Target, Peptidase A2 domain-containing protein: MGLIYKEMELRGPKGGRRFKALMDTGASESFIRATEARLIARPFKMAEPITLELGKGKIKADRIIFANVQLDGYRLHWTFIVISGLSEEVIVGADFFQRWKIKLDPETEKVIIDPKALRIKLTKNKVS

Starting binder: METLQEIADKVFDNAFKQVKILYEIQDYLLAKGYDKEKVYKLLSLAYKSFRKDIDIIAKAFELENQ

Here is the predicted structure of the unmutated complex.
């Protein structure tokens, strides 16, 4: 099973930036590396830190950002847990895929977005 | 009549305006010397609100798609 990467624009209160994102159905949450997060947002402290298992053991994360997400022509929204030293710029997890009804095809390594589940008007799906 | 997408766009745009205001509130309170933990706890509610807005909008799209 190959890794699926997509370029996606995350836009926060400081502006937008394009990142390489790992599409990871094995991750229960979505994450952004702290250096990348600070380019687009000023992270909020969560009232209760979350303990996470990320590759090399357990860590506590207490920062989160809000972002507009542009992926394959779709405009979506999500929150990302901020991790110092994350090995990827962005990891998009199962929480995002389930909320927005996004499927990954591991055989083709493509992101499949069901337009009926996502009636959000994007430039790609503009009605003319 | 507005589409659900147009309504959702307004909700998300307002959320980002609110985030900018929350930065100003945080900076004001910290500059005044209020306790950092109390300030951060107050502002942590914003991310929960944003998640609830997303959940409501996504479920509205699911209903429309039934």
């Amino acid at each position: 099973m190959g890794l699926i990467y997509k370029e996606m624009e995350l836009r926060g209160p400081k502006g937008g930036r394009r990142f390489k994102a790992l599409m990871d159905t094995g991750a229960s949450e979505s994450f952004i590396r702290a250096t990348e997060a600070r380019l687009i947002a000023r992270p909020f402290k969560m009232a209760e830190p979350i303990t996470l298992e990320l590759g090399k053991g357990k860590i506590k994360a207490d920062r989160i950002i809000f972002a507009n997400v542009q992926l394959d022509g779709y405009r979506l929204h999500w929150t990302f847990i901020v991790i110092s030293g994350l090995s990827e710029e962005v990891i998009v997890g199962a929480d995002f895929f389930q909320r927005w009804k996004i499927k990954l095809d591991p055989e083709t390594e493509k992101v499949i977005i069901d337009p009926k589940a996502l009636r959000i008007k994007l430039t790609k799906n503009k009605v003319s | 009549m507005e589409t659900l997408q147009e309504i959702a766009d307004k909700v998300f745009d307002n959320a980002f305006k609110q985030v900018k205001i929350l930065y100003e509130i945080q900076d004001y309170l910290l500059a005044k010397g209020y306790d950092k933990e109390k300030v951060y706890k107050l502002l942590s509610l914003a991310y929960k609100s944003f998640r609830k807005d997303i959940d409501i909008i996504a479920k509205a799209f699911e209903l429309e798609n039934q």

All structures and effects on binding described here were computed, so they are plausible estimates rather than measurements.

## Round 1: A58I

With A58I, predicted binding weakened. A58, on the binder's second helix, had rested against R99 in a target helix. The variant could not be placed reliably, so its contacts were unknown. The branched isoleucine may have needed more room than this spot allowed. The starting binder remained the template.

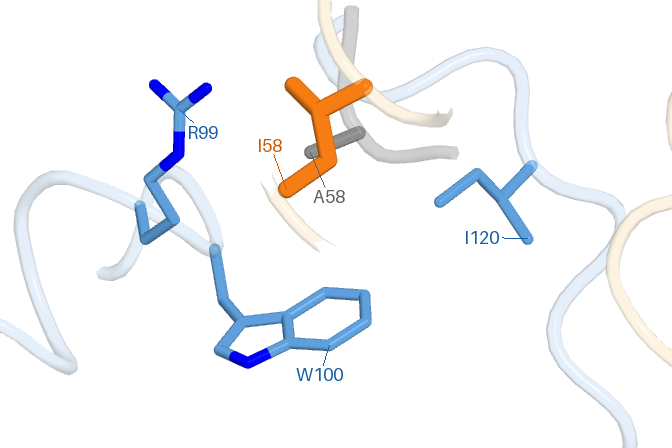
A58I beside target R99, W100 and I120, with the old side chain in gray, the new one in orange and target residues in blue. Dashes in these pictures mark polar contacts in a single prediction; the text counts only contacts that most of the models share.

## Round 2: Y47F and A58I

Within the binder, Y47F and A58I together decreased predicted affinity. Y47, on the second helix, had lain against target M46, I64 and F66, and phenylalanine kept its ring while removing the hydroxyl. No dependable binding geometry emerged. Since A58I had already been unfavorable alone, the result said little about Y47F. Neither was kept.

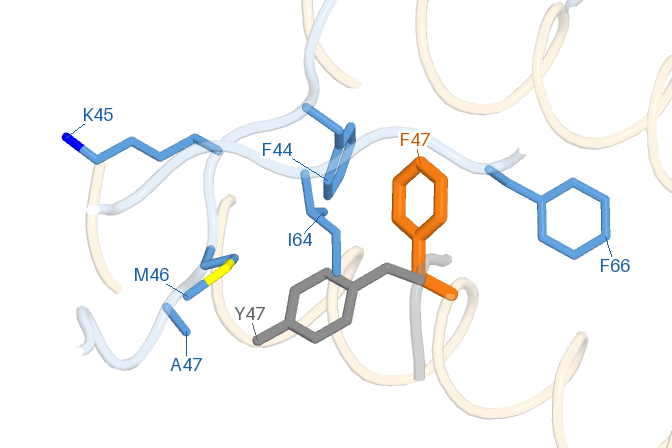
Y47F with target F44, K45, M46, A47, I64 and F66.

## Round 3: Y47Q and F50M

The binder bearing Y47Q and F50M was expected to stick less well than the template. These aromatic residues sat a helical turn apart and shared target F66, with F50 also covering the strand residues H77, W78 and T79. The variant's placement was uncertain. Flexible chains may have covered this surface less well than flat rings, but the two effects could not be separated, and both mutations were dropped.

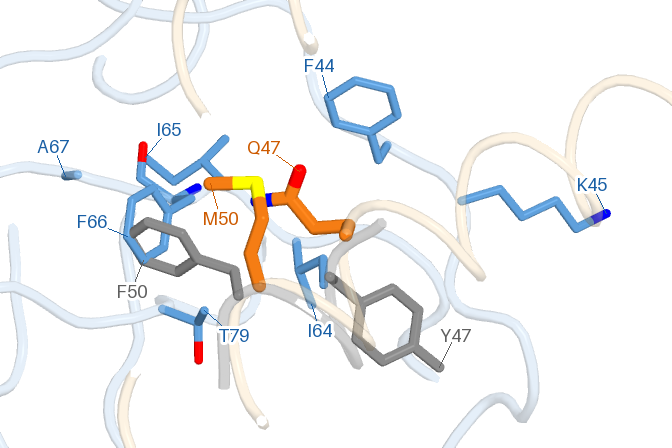
Y47Q and F50M among target residues including F44, I64, F66 and T79.

## Round 4: F50L and D55Q

By the model's reckoning, the F50L/D55Q variant was a weaker binder than the template. Leucine offered less surface than F50 to target F66 and H77 through T79, while glutamine lacked the charge behind binder D55's salt bridge to target R99. Either loss could have mattered, and there was no trustworthy complex to distinguish them. The template stood.

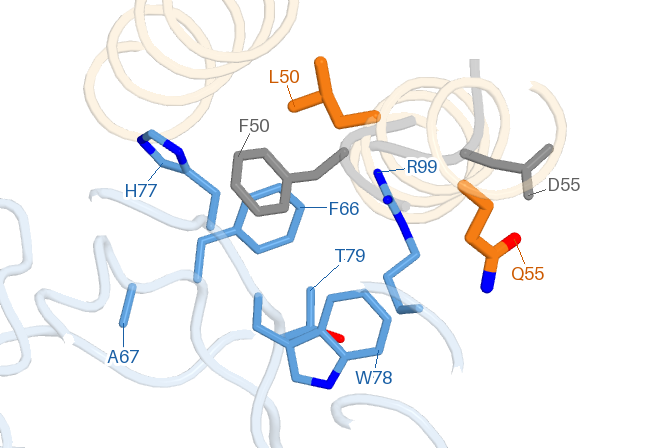
F50L and D55Q with target F66, A67, H77, W78, T79 and R99.

## Round 5: D9Y and Y40F

D9Y with Y40F destabilized the predicted complex. D9, on the first helix, had formed a salt bridge with target R75, and Y40, on the second, had leaned on target K45. Tyrosine could not reproduce that charge pair, a plausible cost, but the docking was unresolved and Y40F might also have contributed. Both were discarded.

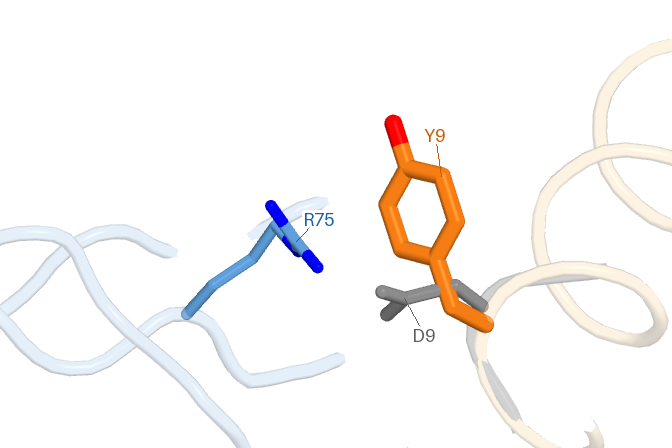
D9Y near target R75, with the variant laid onto the earlier design's pose.

## Round 6: F50P

With F50P, modelled binding weakened. The mutation removed the ring that met target F66, H77, W78 and T79, and no credible arrangement of the complex was found. Proline also lacks a backbone amide hydrogen and tends to kink helices, so it may have disturbed neighboring contacts too. F50 was retained.

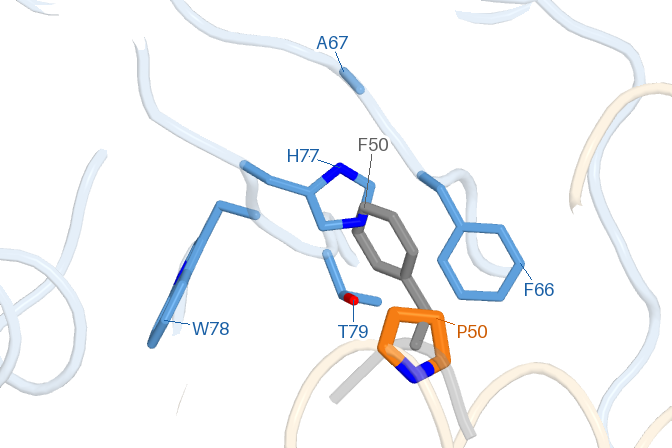
F50P facing target F66, A67, H77, W78 and T79.

## Round 7: Q5V and F12Y

Q5V and F12Y together lowered the binder's predicted affinity. On the first helix, Q5 had touched target R119 and I120, and F12 had sat against target H77. Valine shortened one side chain and tyrosine added a hydroxyl to the other. With the variant's position in doubt, the contacts offered no explanation, and neither mutation went forward.

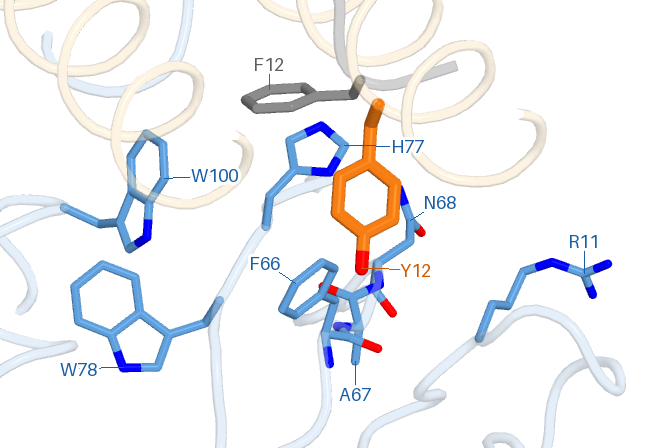
F12Y with nearby target residues including F66, H77, W78 and W100.

## Round 8: L43T and F61I

The binder bearing L43T and F61I was predicted to stick far better than the template. On the second helix, L43 had contacted only F44 in a target loop. T43 kept that contact, added target K45, M46 and I64, and hydrogen-bonded to the K45 backbone. Near the end of the same helix, F61 had lain against target R119 and I120, whereas I61 only grazed L118.

Elsewhere, binder Y47 traded target M46 for T79, and binder R51 and E62 lost nonpolar contact with target T79 and K101, respectively. A small polar residue plausibly suited the loop's exposed backbone, but neither mutation was tested alone, so the gain belonged to the pair. This variant became the template.

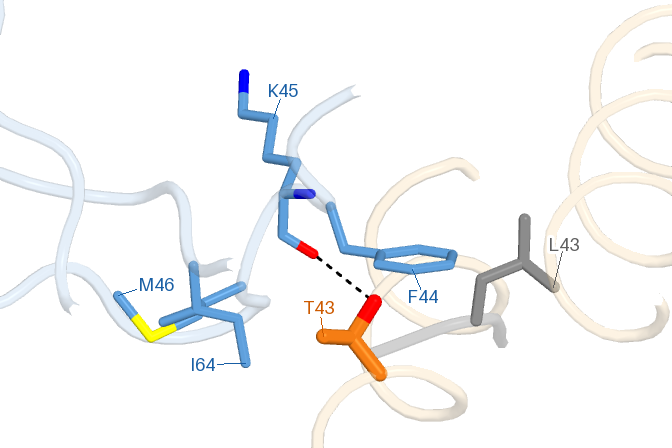
L43T beside target F44, K45, M46 and I64.

## Round 9: T43Y and A46L

By the model's reckoning, the T43Y/A46L variant was a far weaker binder than the template. T43 had fitted against the target's F44 loop and bonded to its backbone, while binder A46 had just brushed target F66. Both replacements were larger, and the variant had no well-defined placement. Crowding was a reasonable guess, though it could not be assigned to either site. The template was unchanged.

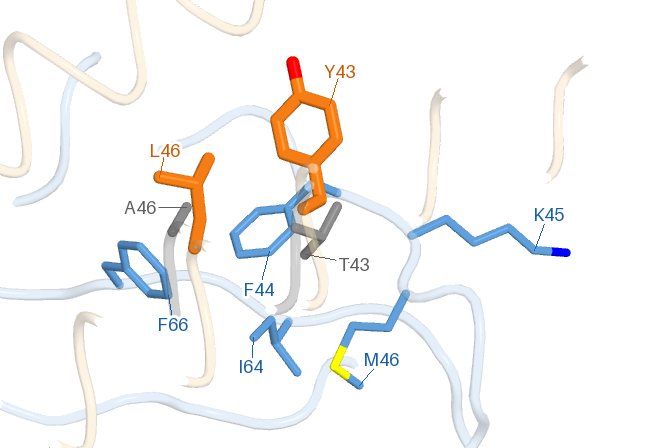
T43Y and A46L with target F44, K45, M46, I64 and F66.

## Round 10: F16V

F16V greatly destabilized the computed complex. From the first helix, F16 had spanned target P13, F66, A67, N68 and H77, whereas V16 reached only P13. The binder shifted, bringing its F12 against target F66 and A67, while its L22, Y23 and T43 lost contact with target F44, P13 and K45, respectively. Valine was apparently too short to bridge the loop and strands as the ring had. F16 stayed.

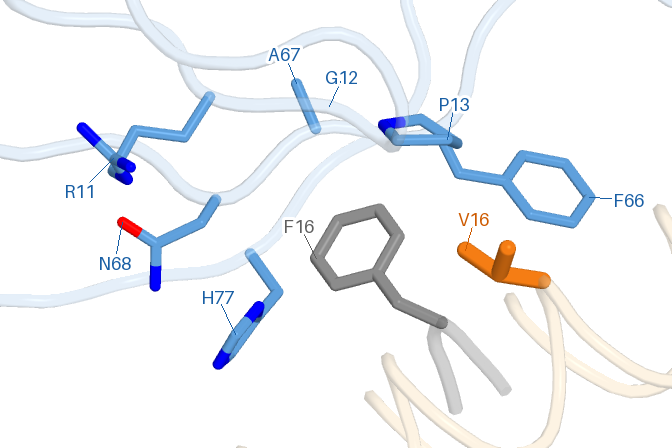
F16V among target residues including P13, F66, A67, N68 and H77.

## Round 11: Y47F

With Y47F alone, predicted binding weakened sharply. Y47 had touched target I64, F66 and T79, and F47 kept I64 and T79 but lost F66. On the first helix, contact with target P13 passed from K20 to V19. These modest changes did not readily explain so large a drop, especially as the tyrosine had shown no hydrogen bond to the target. The mutation was set aside.

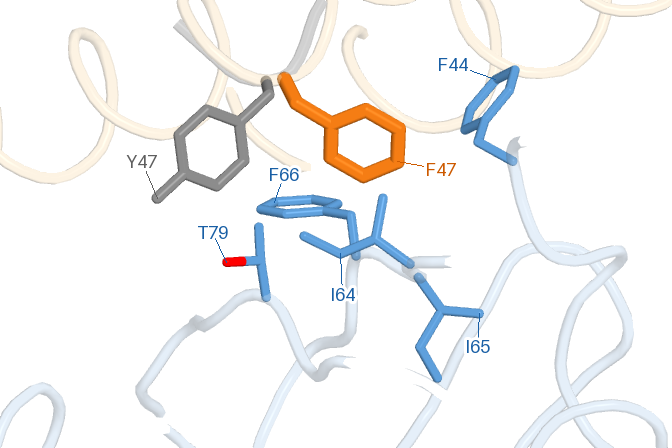
Y47F with target F44, I64, I65, F66 and T79.

## Round 12: Y40D

Within the binder, the Y40D change increased predicted affinity. Y40 had rested on target K45 and A47. D40 kept K45 and formed a salt bridge with target R63, and binder S44 gained a backbone-to-backbone hydrogen bond with target A47. An acid probably suited this positively charged patch better than a ring did.

The gain came even though binder K36 moved near the like-charged R63, and T43 lost its hydrogen bond and its contacts with target K45 and I64. Y40D joined L43T and F61I in the template.

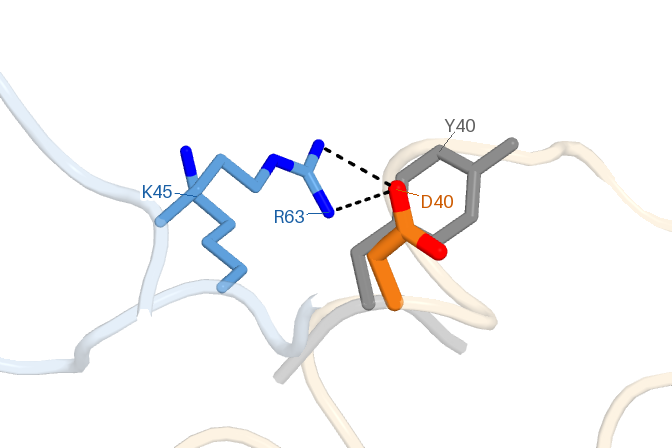
Y40D near target K45 and R63, with the old binder laid onto the new pose.

## Round 13: Y47F and I54L

The binder bearing Y47F and I54L was expected to stick far less well than the template. In this template, Y47 touched target M46, I64 and F66 and hydrogen-bonded to the target's E48 backbone. F47 lost that bond and exchanged M46 for F44. I54, on the second helix, had nestled among target H77, W78, R99 and W100, but L54 met only F66. The salt bridge from binder D9 to target R75 and the backbone bond from binder S44 to target A47 also disappeared. Either mutation could have been responsible, and neither was kept.

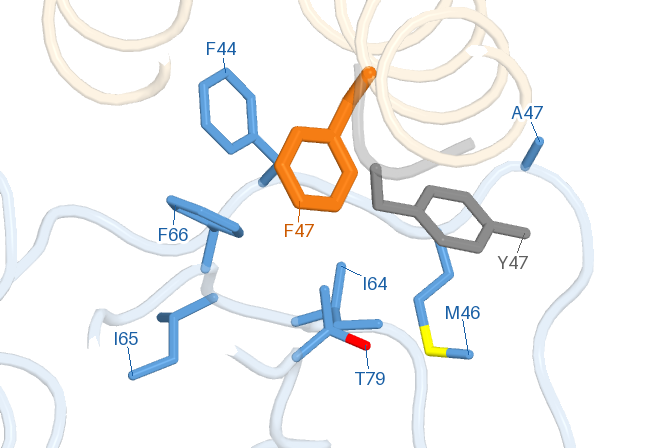
Y47F among target residues including F44, M46, I64 and F66.

## Round 14: Y47F

By the model's reckoning, Y47F alone on the D40 template gave about as good a binder as that template. F47 gave up target M46 and the E48 hydrogen bond but lay against F44, I64, I65, F66 and T79. Binder T43 regained its bond to the target K45 backbone, while D40 lost its salt bridge to R63. The gains and losses may have balanced.

The contrast with round 11 suggested that this mutation's effect depended on its surroundings, and the result pointed to I54L as the likelier problem in round 13. The template kept Y47.

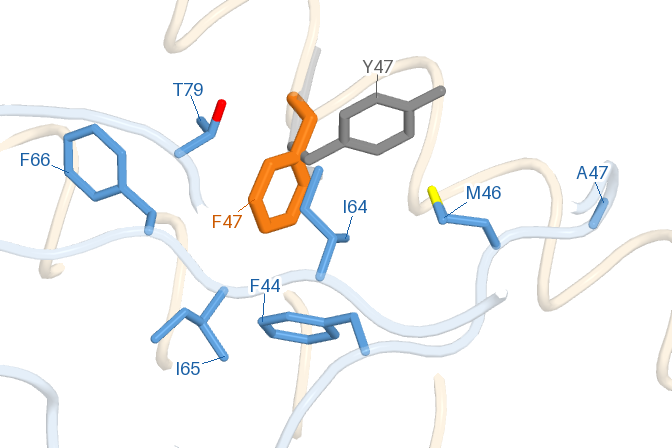
Y47F with target residues including F44, I64, I65, F66 and T79.

## Round 15: R51M and I54L

R51M with I54L strongly destabilized the modelled complex. On the second helix, R51 had hydrogen-bonded to target T79, which M51 merely touched. L54 again left the H77, W78, R99 and W100 cluster for target F66. The binder shifted, and its S44 came away from target A47. The repeated behavior of leucine cast suspicion on I54L, though the cost of R51M remained unknown. Both were dropped.

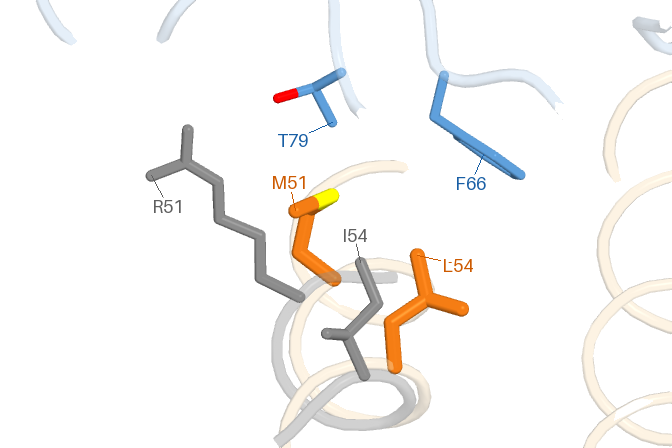
R51M and I54L near target F66 and T79, with the old binder laid onto the new pose.

## Round 16: I54L

With I54L alone, predicted binding fell steeply, and the complex could no longer be modelled with confidence. This mutation was therefore enough to cause a large drop without Y47F or R51M. Leucine matches isoleucine in size but branches farther from the backbone, so the site between target H77, W78, R99 and W100 seemed to select for shape as well as hydrophobicity. I54 was retained.

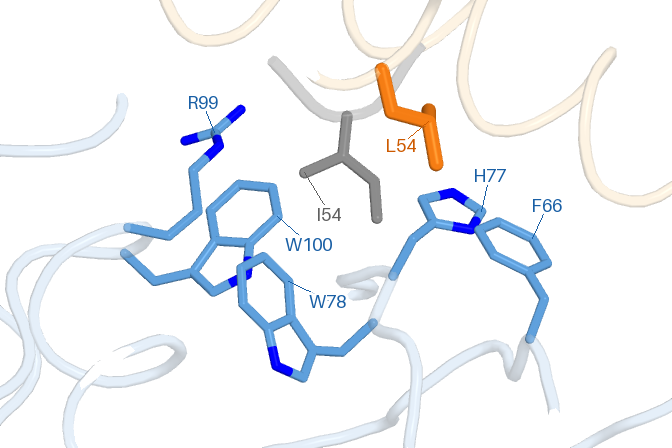
I54L with target F66, H77, W78, R99 and W100.

## The best design

The round 12 template, carrying Y40D, L43T and F61I, was the best overall. It had a confidently modelled interface and was predicted to bind far better than the starting binder.

Final binder: METLQEIADKVFDNAFKQVKILYEIQDYLLAKGYDKEKVDKLTSLAYKSFRKDIDIIAKAIELENQ

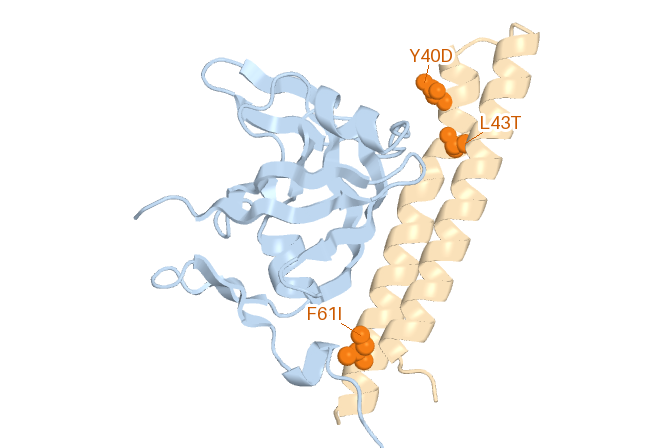
The whole final complex, with the target in pale blue, the binder in pale orange and side chains that differ from the start as orange spheres.

## What the target wanted

The predictions favored a hydrophobic face built from both helices. The clearest needs were a large ring at binder position 16, reaching target P13, F66 and A67, and isoleucine at 54, against target H77, W78, R99 and W100. Binder F50 and Y47 also covered target F66. Every variant replacing F50 fared worse, though only proline was tried alone, and tyrosine was the safer choice at 47.

Around this core, the predictions favored acids facing the target's basic residues. Binder D40 opposite target R63 had direct support, while binder D9, D27, and D55 with E62 paired with target R75, R42 and R99, respectively. Threonine at binder position 43 and isoleucine at 61 were favored as a pair.

The predictions argued against shrinking F16, swapping I54 for leucine, putting proline at 50, enlarging A58 to isoleucine, or adding bulk at 43 and 46 together. Even conservative substitutions could carry a large predicted cost against this target.